The binder covers a mixed surface on a nucleotidyltransferase from Synechococcales. Hydrophobic side chains from strands and loops form one patch, a nearby helix supplies another, and charged groups border both.

Target sequence: MPGSSLIPAAGVAPVAHRSDVLDRLTTDASTLRGMGLARCAVFGSFARDQAIHPESDVDLLVSFQPGRKDFDAYLELVDHLETILARRVDLVTTEGLSRHLAASVLAEALDVALGA

Starting sequence of the 81-residue minibinder: SEEEEEELEEELKRKLLEYIEMLQLYILMIHELRRELERSGDPELAALLEFAEHEYEEYHRKFRRERERYRRLKERRRRRQ

Folding the sequences together gives this model.
């Protein structure tokens, strides 16, 4: 059974509120740092704690430690975040934010303390 | 063959990089449109938001499909080492 079918779903509910997202990410901070993450912030409906539906994605703004960003690291991070939050994750990098001039994201983004 | 699998992996990476870029564009566009619509109530912004949400879902569907193909290929190639 290669890899994907062994992930237990028992007891993992989708995050439903802002506090769920912040708590799970904070609890996972050392793993996230080990995966190369330097910054993680929540924006969108979960940051506003409004208009959250069963199909709502979690919107995250991230940056990697110097030299830690590559294609596979990005995909692995998305997969990991979706596992721990039990929802689809929209992952936006700080470079992507700058290219698209989305200043309001910075105004509402709620940083997760990664402990370093 | 190993050569064919390597070529497929590079093709899947190129597709996935395109989809990631488009997803980031539409995520940010939707976010900005929702905030502007909240302020103004402009029906033209509502129509643009619906278009952007539709495009986002189309790119996300493509992303999920090609990500799964990429995972299976990487798993298959890893087992052959």
């Amino acid at each position: 059974m290669p890899g994907s079918s062994l992930i237990p779903a028992a007891g993992v509910a989708p995050v439903a509120h802002r506090s769920d997202v912040l708590d799970r990410l904070t609890t996972d901070a050392s793993t996230l740092r080990g995966m190369g993450l330097a910054r993680c912030a929540v924006f969108g409906s979960f940051a506003r704690d409004q208009a959250i539906h069963p199909e709502s994605d979690v919107d995250l703004l991230v940056s990697f430690q110097p030299g830690r960003k590559d294609f596979d690291a990005y995909l692995e991070l998305v997969d990991h975040l979706e596992t721990i939050l039990a929802r689809r994750v929209d992952l936006v990098t700080t470079e992507g934010l700058s290219r698209h001039l989305a200043a309001s994201v910075l105004a509402e983004a709620l940083d997760v303390a990664l402990g370093a | 063959s190993e050569e064919e699998e390597e070529e497929l992996e590079e093709e899947l990476k190129r597709k996935l990089l395109e989809y990631i870029e488009m997803l980031q564009l539409y995520i940010l566009m939707i976010h900005e449109l929702r905030r502007e619509l909240e302020r103004s109530g402009d029906p033209e912004l509502a129509a643009l938001l619906e278009f952007a949400e539709h495009e986002y879902e189309e790119y996300h569907r493509k992303f999920r499909r090609e990500r799964e193909r990429y995972r299976r290929l990487k798993e298959r190639r890893r087992r052959r080492q």

Binder helix 1 runs from target Phe71 and Tyr74, across Phe43, Val92 and Leu97, to Ser104 and Glu108. Helix 2 meets target Asp90, Arg88, Asp79, Leu75 and Asp72. All structures here are predicted, and every verdict on binding is computed from them rather than measured. Substitutions always refer to the binder, and each candidate is built from, and compared with, the best design so far.

## Candidate 1

What does p.Glu21Leu + p.Arg71Asn + p.Lys74Arg do to the starting design?

Prediction: The set is expected to be neutral and is not kept. Binder Leu21 gives up the links to target Arg99 and His100, which therefore seem dispensable. Binder Asn71 holds target Asp79 through a hydrogen bond instead of a salt bridge, while Arg74 preserves the charge pair with target Asp72.

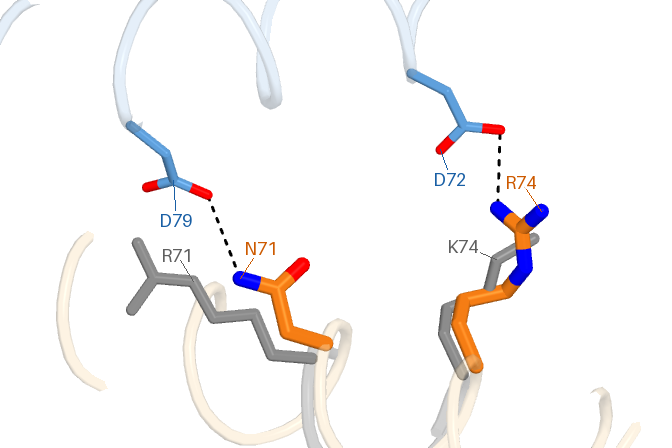
p.Lys74Arg and p.Arg71Asn are shown with target Asp72 and Asp79, with old side chains gray, new ones orange and target residues blue. In every panel, a dashed line is a polar contact in that particular model; only those that persist from model to model count as bonds in the text.

## Candidate 2

How does p.Leu16Arg + p.Glu32Leu + p.Tyr56Phe + p.Tyr70Val fare?

Prediction: It underperforms badly in silico. Lacking a hydroxyl, binder Phe56 cannot hydrogen-bond to target Asp57 and Asp90. Binder Val70 no longer reaches target Phe71 and Leu75, and binder Leu32 trades a bond to target Ser104 for contact with Leu101. These losses may add up.

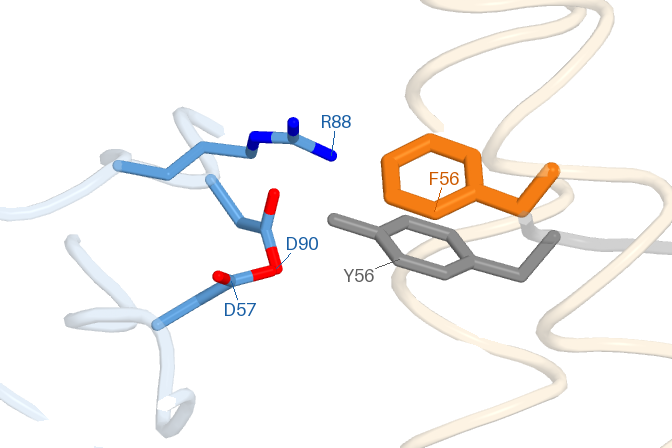
p.Tyr56Phe is shown beside target Asp57, Arg88 and Asp90.

## Candidate 3

What follows from p.Leu17Ile + p.Arg35Glu + p.Arg67Asn?

Prediction: Computed affinity holds about level. Binder Glu35 now faces target Glu108 with a like charge, and binder Asn67 rests on target Leu75 instead of pairing with Asp79 and Glu82. These salt bridges appear expendable, perhaps because water competes for charged groups.

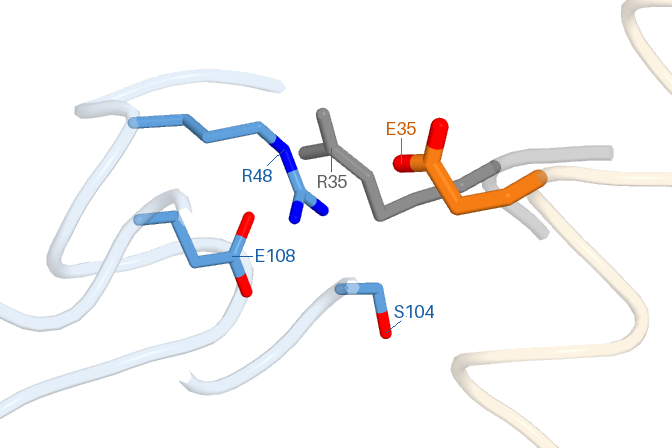
p.Arg35Glu appears with target Arg48, Ser104 and Glu108.

## Candidate 4

Does p.Glu32Ser + p.Arg67His + p.Arg79Lys make a difference?

Prediction: The trio is predicted to be harmless but is not adopted. Binder Ser32 only grazes target Ser104, while binder His67 lies against target Leu75 and hydrogen-bonds to Asp79, plausibly offsetting its lost salt bridges. Binder position 79 has no lasting contact in either form.

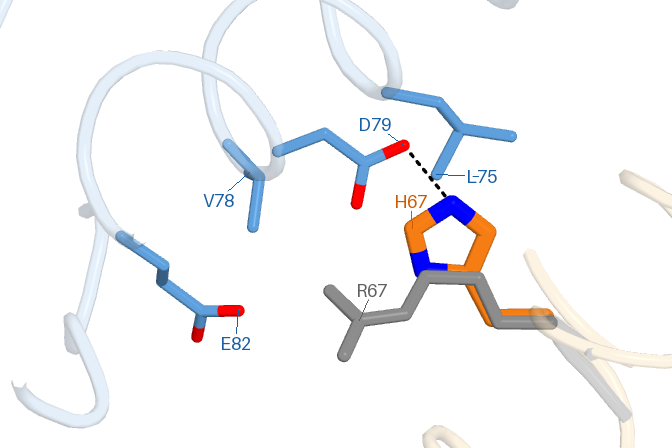
p.Arg67His is drawn with target Leu75, Val78, Asp79 and Glu82.

## Candidate 5

Where does p.Glu32Ile + p.Tyr56Asp + p.Phe63Tyr lead?

Prediction: Modelled affinity falls. Binder Asp56 loses touch with target Asp57 and Asp90, and a short acidic side chain is probably a poor partner for them. Binder Ile32 also drops the bond to target Ser104, whereas binder Tyr63 keeps its ring on target Leu75.

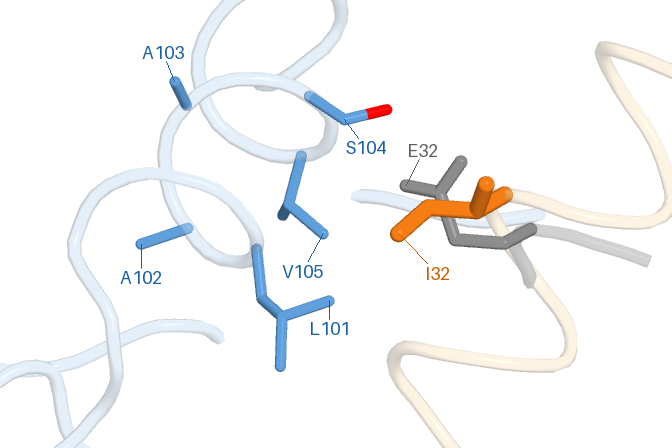
p.Glu32Ile is shown near target residues Leu101 through Val105.

## Candidate 6

What is the effect of p.Ile20Met + p.Glu21Asp + p.Leu28Met + p.Arg79Phe?

Prediction: The combination is predicted to destabilize the complex. Binder Leu28 nestles among target Val92, Leu97, His100 and Ala102, but methionine meets only Leu97 and Leu101. Since both are hydrophobic, shape may matter here. Binder Met20 stays on target Tyr74, and binder Asp21 loses the bonds that glutamate made.

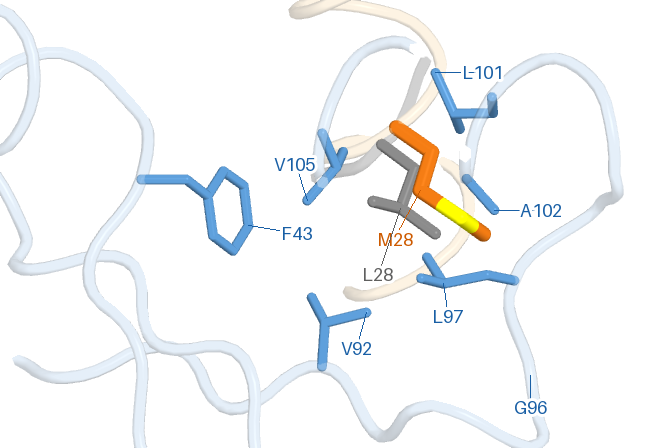
p.Leu28Met appears among target residues including Val92, Leu97 and Leu101.

## Candidate 7

How does the complex respond to p.Leu28Ala + p.Arg35Glu + p.Phe63Leu + p.Arg71Asp?

Prediction: These substitutions are expected to be deleterious. Binder Ala28 falls short of target Val92 and Leu97, and binder Leu63 leaves target Leu75. Lost hydrophobic packing is a likely cause, although binder positions 35 and 71 also forfeit salt bridges to target Glu108 and Asp79.

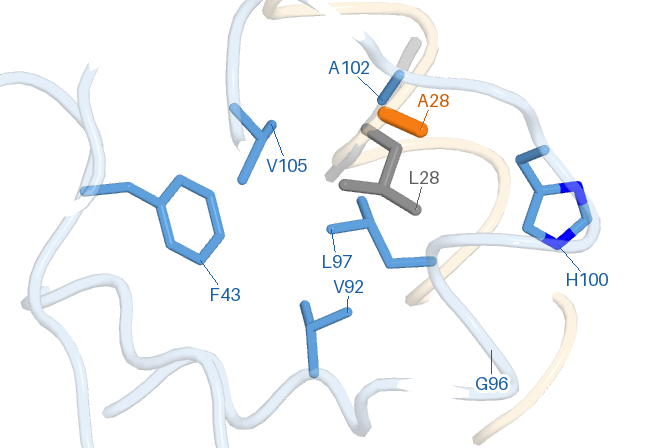
p.Leu28Ala is drawn with target residues including Val92, Leu97, His100 and Ala102.

## Candidate 8

What happens with p.Ile20Asp + p.Glu57Arg + p.Tyr70Trp + p.Arg71Gln?

Prediction: The candidate underperforms in silico. Binder Asp20 hydrogen-bonds to target Tyr74, but placing a charge at a formerly hydrophobic contact may be costly. Charge reversal at binder position 57 removes the salt bridge to target Arg88. Binder Trp70 retains target Leu75 but loses Phe71 and Asp72.

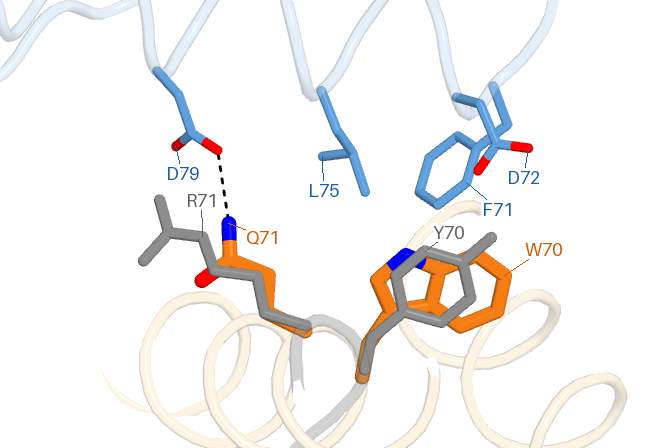
p.Tyr70Trp and p.Arg71Gln are shown with target Phe71, Asp72, Leu75 and Asp79.

## Candidate 9

How does p.Glu32Ala + p.Arg64Tyr + p.Arg67Met + p.Glu75Asp compare?

Prediction: Computed affinity drops. Binder Tyr64 removes a positive charge near target Arg88, but binder Ala32 cannot bond to target Ser104, and binder Met67 exchanges its salt bridges for packing against target Leu75. Candidate 4 tolerates similar losses, so the contacts leave this result unexplained.

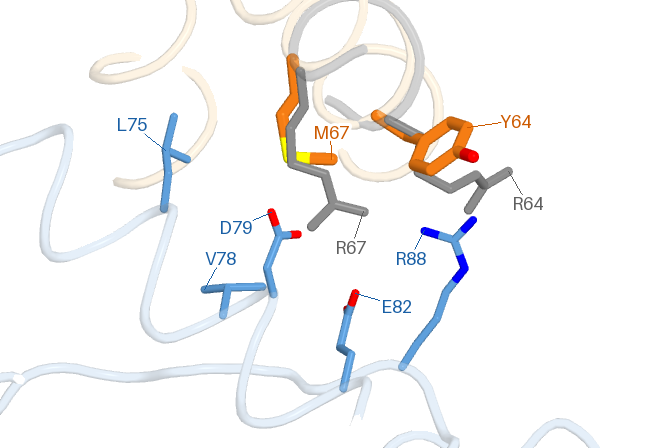
p.Arg64Tyr and p.Arg67Met appear with target Leu75, Val78, Asp79, Glu82 and Arg88.

## Candidate 10

What comes of p.Leu25Ala + p.His31Trp + p.Arg35Met + p.Tyr70Gln?

Prediction: The set is modelled as neutral, so the starting design stays. Binder Trp31 leaves target Ser104 and Glu108, lying along Phe43, Gly44 and Ser45 and bonding to Asp59. These contacts may compensate for binder Gln70, which merely brushes target Phe71 and Leu75.

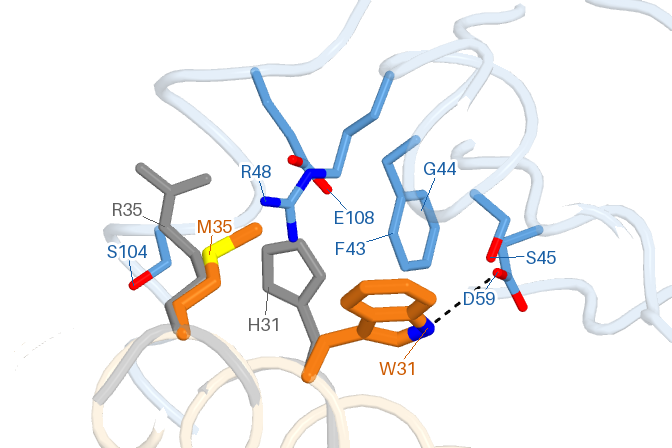
p.His31Trp and p.Arg35Met are drawn with target residues including Phe43, Asp59, Ser104 and Glu108.

## Candidate 11

What does p.Leu17Met + p.Glu21Lys + p.Leu28Lys + p.Arg64Pro bring?

Prediction: Modelled affinity falls sharply. Binder Lys28 abandons target Val92 and Leu97 and bonds to the backbone of Gly96, while binder Gln24 loses its bonds to target Thr93. A charge probably suits this patch poorly, and Pro64 may also strain binder helix 2, since proline lacks a backbone amide hydrogen.

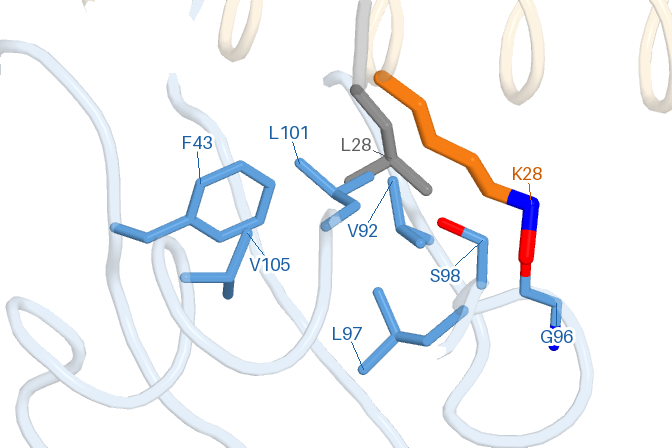
p.Leu28Lys is shown among target residues including Val92, Gly96, Leu97 and Leu101.

## Candidate 12

How does p.Leu16Phe + p.Ile27Leu + p.Arg35Phe + p.Phe63Leu turn out?

Prediction: It is expected to be strongly deleterious. Binder Leu27 keeps target Asp90 but loses Phe43 and Val92, suggesting that the position of the side chain's branch matters. Binder Leu63 again misses target Leu75. Binder Phe16 spreads onto target Tyr74 and Leu75, apparently without making up the difference.

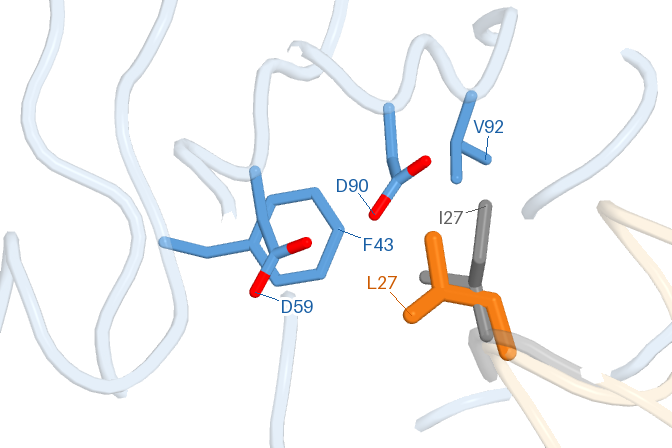
p.Ile27Leu appears with target Phe43, Asp59, Asp90 and Val92.

## Candidate 13

What results from p.Ile27Thr + p.His31Asn + p.Phe63Tyr?

Prediction: This candidate outperforms the starting design in silico and becomes the best design so far. Binder Thr27, branched at the beta carbon like isoleucine, retains target Phe43, Asp90 and Val92. Binder Asn31 hydrogen-bonds to target Arg48 as well as Glu108, and binder Leu28 gains target Phe43 and Leu101. Binder Tyr63 remains on target Leu75. Smaller polar side chains may fit this partly charged area better, though no single substitution can claim the gain.

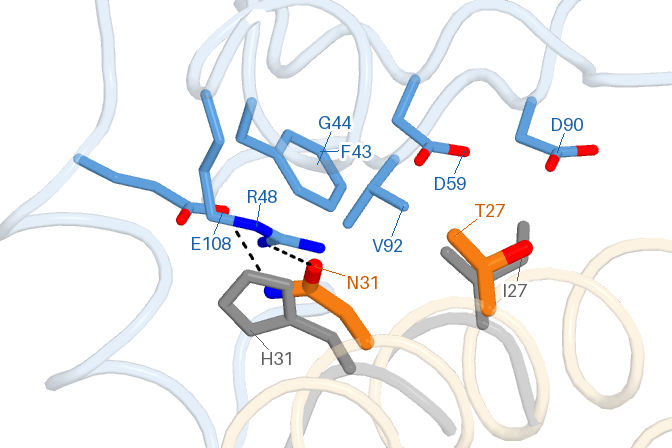
p.His31Asn and p.Ile27Thr are shown with target residues including Phe43, Arg48, Asp90, Val92 and Glu108.

## Candidate 14

On this new background, what does p.Lys13Val + p.Leu28Ser + p.Arg35Tyr do?

Prediction: It is predicted to destabilize the complex greatly. Binder Ser28 keeps only target Leu101, losing Phe43, Val92 and Leu97, so it probably leaves the hydrophobic patch poorly covered. Binder Tyr35 also disengages from target Ser104 and Glu108.

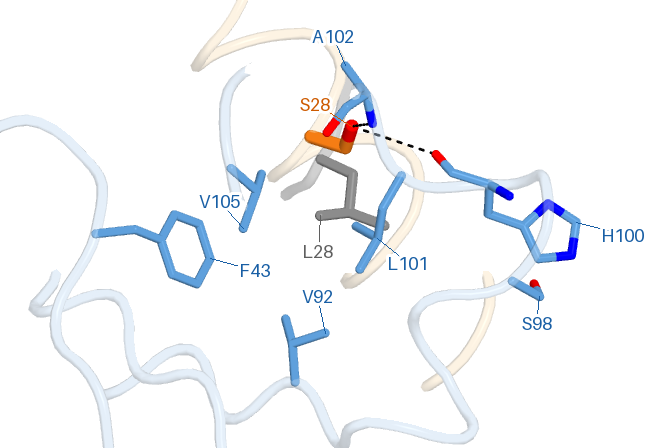
p.Leu28Ser is drawn among target residues including Phe43, Val92 and Leu101.

## Candidate 15

Does p.Arg34Asn + p.Arg67Trp + p.Lys74Asn shift the balance?

Prediction: The trio is expected to be harmful. Binder Trp67 leans on target Leu75 without the salt bridge to Asp79, and binder Asn74 scarcely reaches target Asp72. Losing both positive charges opposite this acidic helix may matter more than losing binder Arg67 alone.

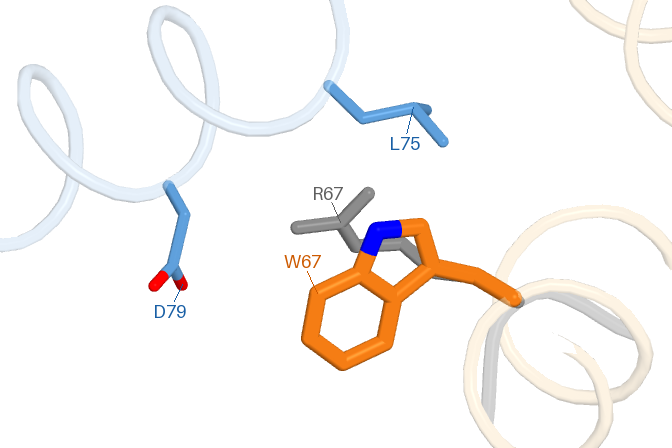
p.Arg67Trp appears beside target Leu75 and Asp79.

## Candidate 16

Where does p.Leu28Phe + p.Met29Tyr + p.Tyr70His + p.Lys74Thr leave the design?

Prediction: Computed affinity falls steeply. Binder Phe28 touches a broad area but loses target Phe43 and Leu101, and binder Gln24 lets go of the target Thr93 backbone, hinting that the bulky ring shifts the fit. Binder His70 and Thr74 both lose their links to target Asp72, which may contribute too.

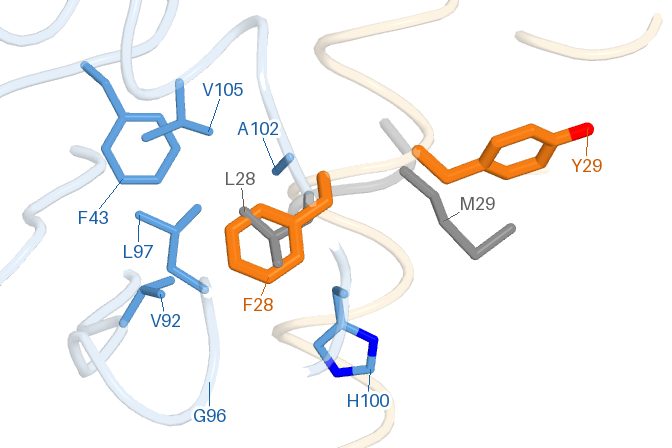
p.Leu28Phe and p.Met29Tyr are shown with target residues including Phe43, Val92, Leu97 and His100.

## Candidate 17

How does p.Leu17Glu + p.Met29Ala + p.Tyr56His + p.Arg65His perform?

Prediction: The set is predicted to be beneficial and is carried forward. Binder His56 loses the hydrogen bond to target Asp57 but keeps the one to Asp90, which binder His60 now also engages. Binder Glu17 still rests on target Phe71, while binder Ala29 and His65 make little or no contact. The paired histidines might help, but the contacts do not settle the cause.

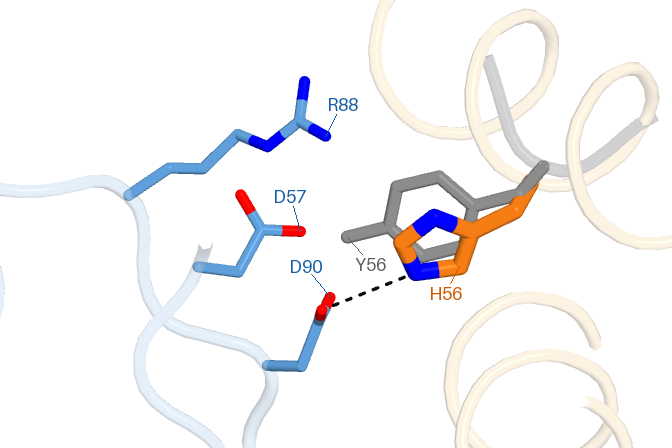
p.Tyr56His is drawn with target Asp57, Arg88 and Asp90.

## The resulting design

Candidate 17 is the best overall and far outperforms the starting design in silico, with a confidently predicted interface. It carries p.Leu17Glu + p.Ile27Thr + p.Met29Ala + p.His31Asn + p.Tyr56His + p.Phe63Tyr + p.Arg65His.

Final sequence: SEEEEEELEEELKRKLEEYIEMLQLYTLAINELRRELERSGDPELAALLEFAEHEHEEYHRKYRHERERYRRLKERRRRRQ

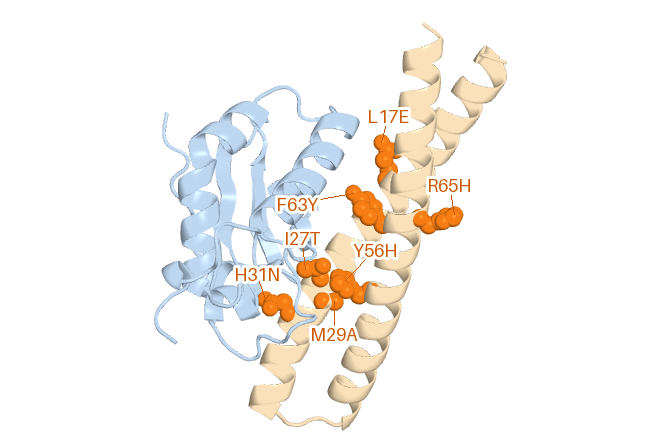
The whole final complex shows the target in pale blue and the binder in pale orange, with side chains that differ from the start as orange spheres.

Because substitutions always come in groups, this target's preferences are inferences. On binder helix 1, the predictions favor Leu28 against target Val92, Leu97 and Leu101. Every candidate replacing it underperforms, whether the new side chain is small, flexible, charged or aromatic. They also favor a beta-branched residue at binder position 27, a compact hydrogen-bonding one such as asparagine at 31, and keeping Ile20 on target Tyr74 and binder Gln24 bonded to target Thr93.

On binder helix 2, the predictions favor hydrogen-bond donors at 56 and 60 facing target Asp90, and an aromatic ring at 63 over target Leu75. Individual salt bridges seem negotiable, provided some positive charge still faces target Asp72 and Asp79. The binder choices to avoid, as far as the predictions go, are leucine at 27 or 63, aspartate or phenylalanine at 56, proline within a helix and, above all, giving up Leu28.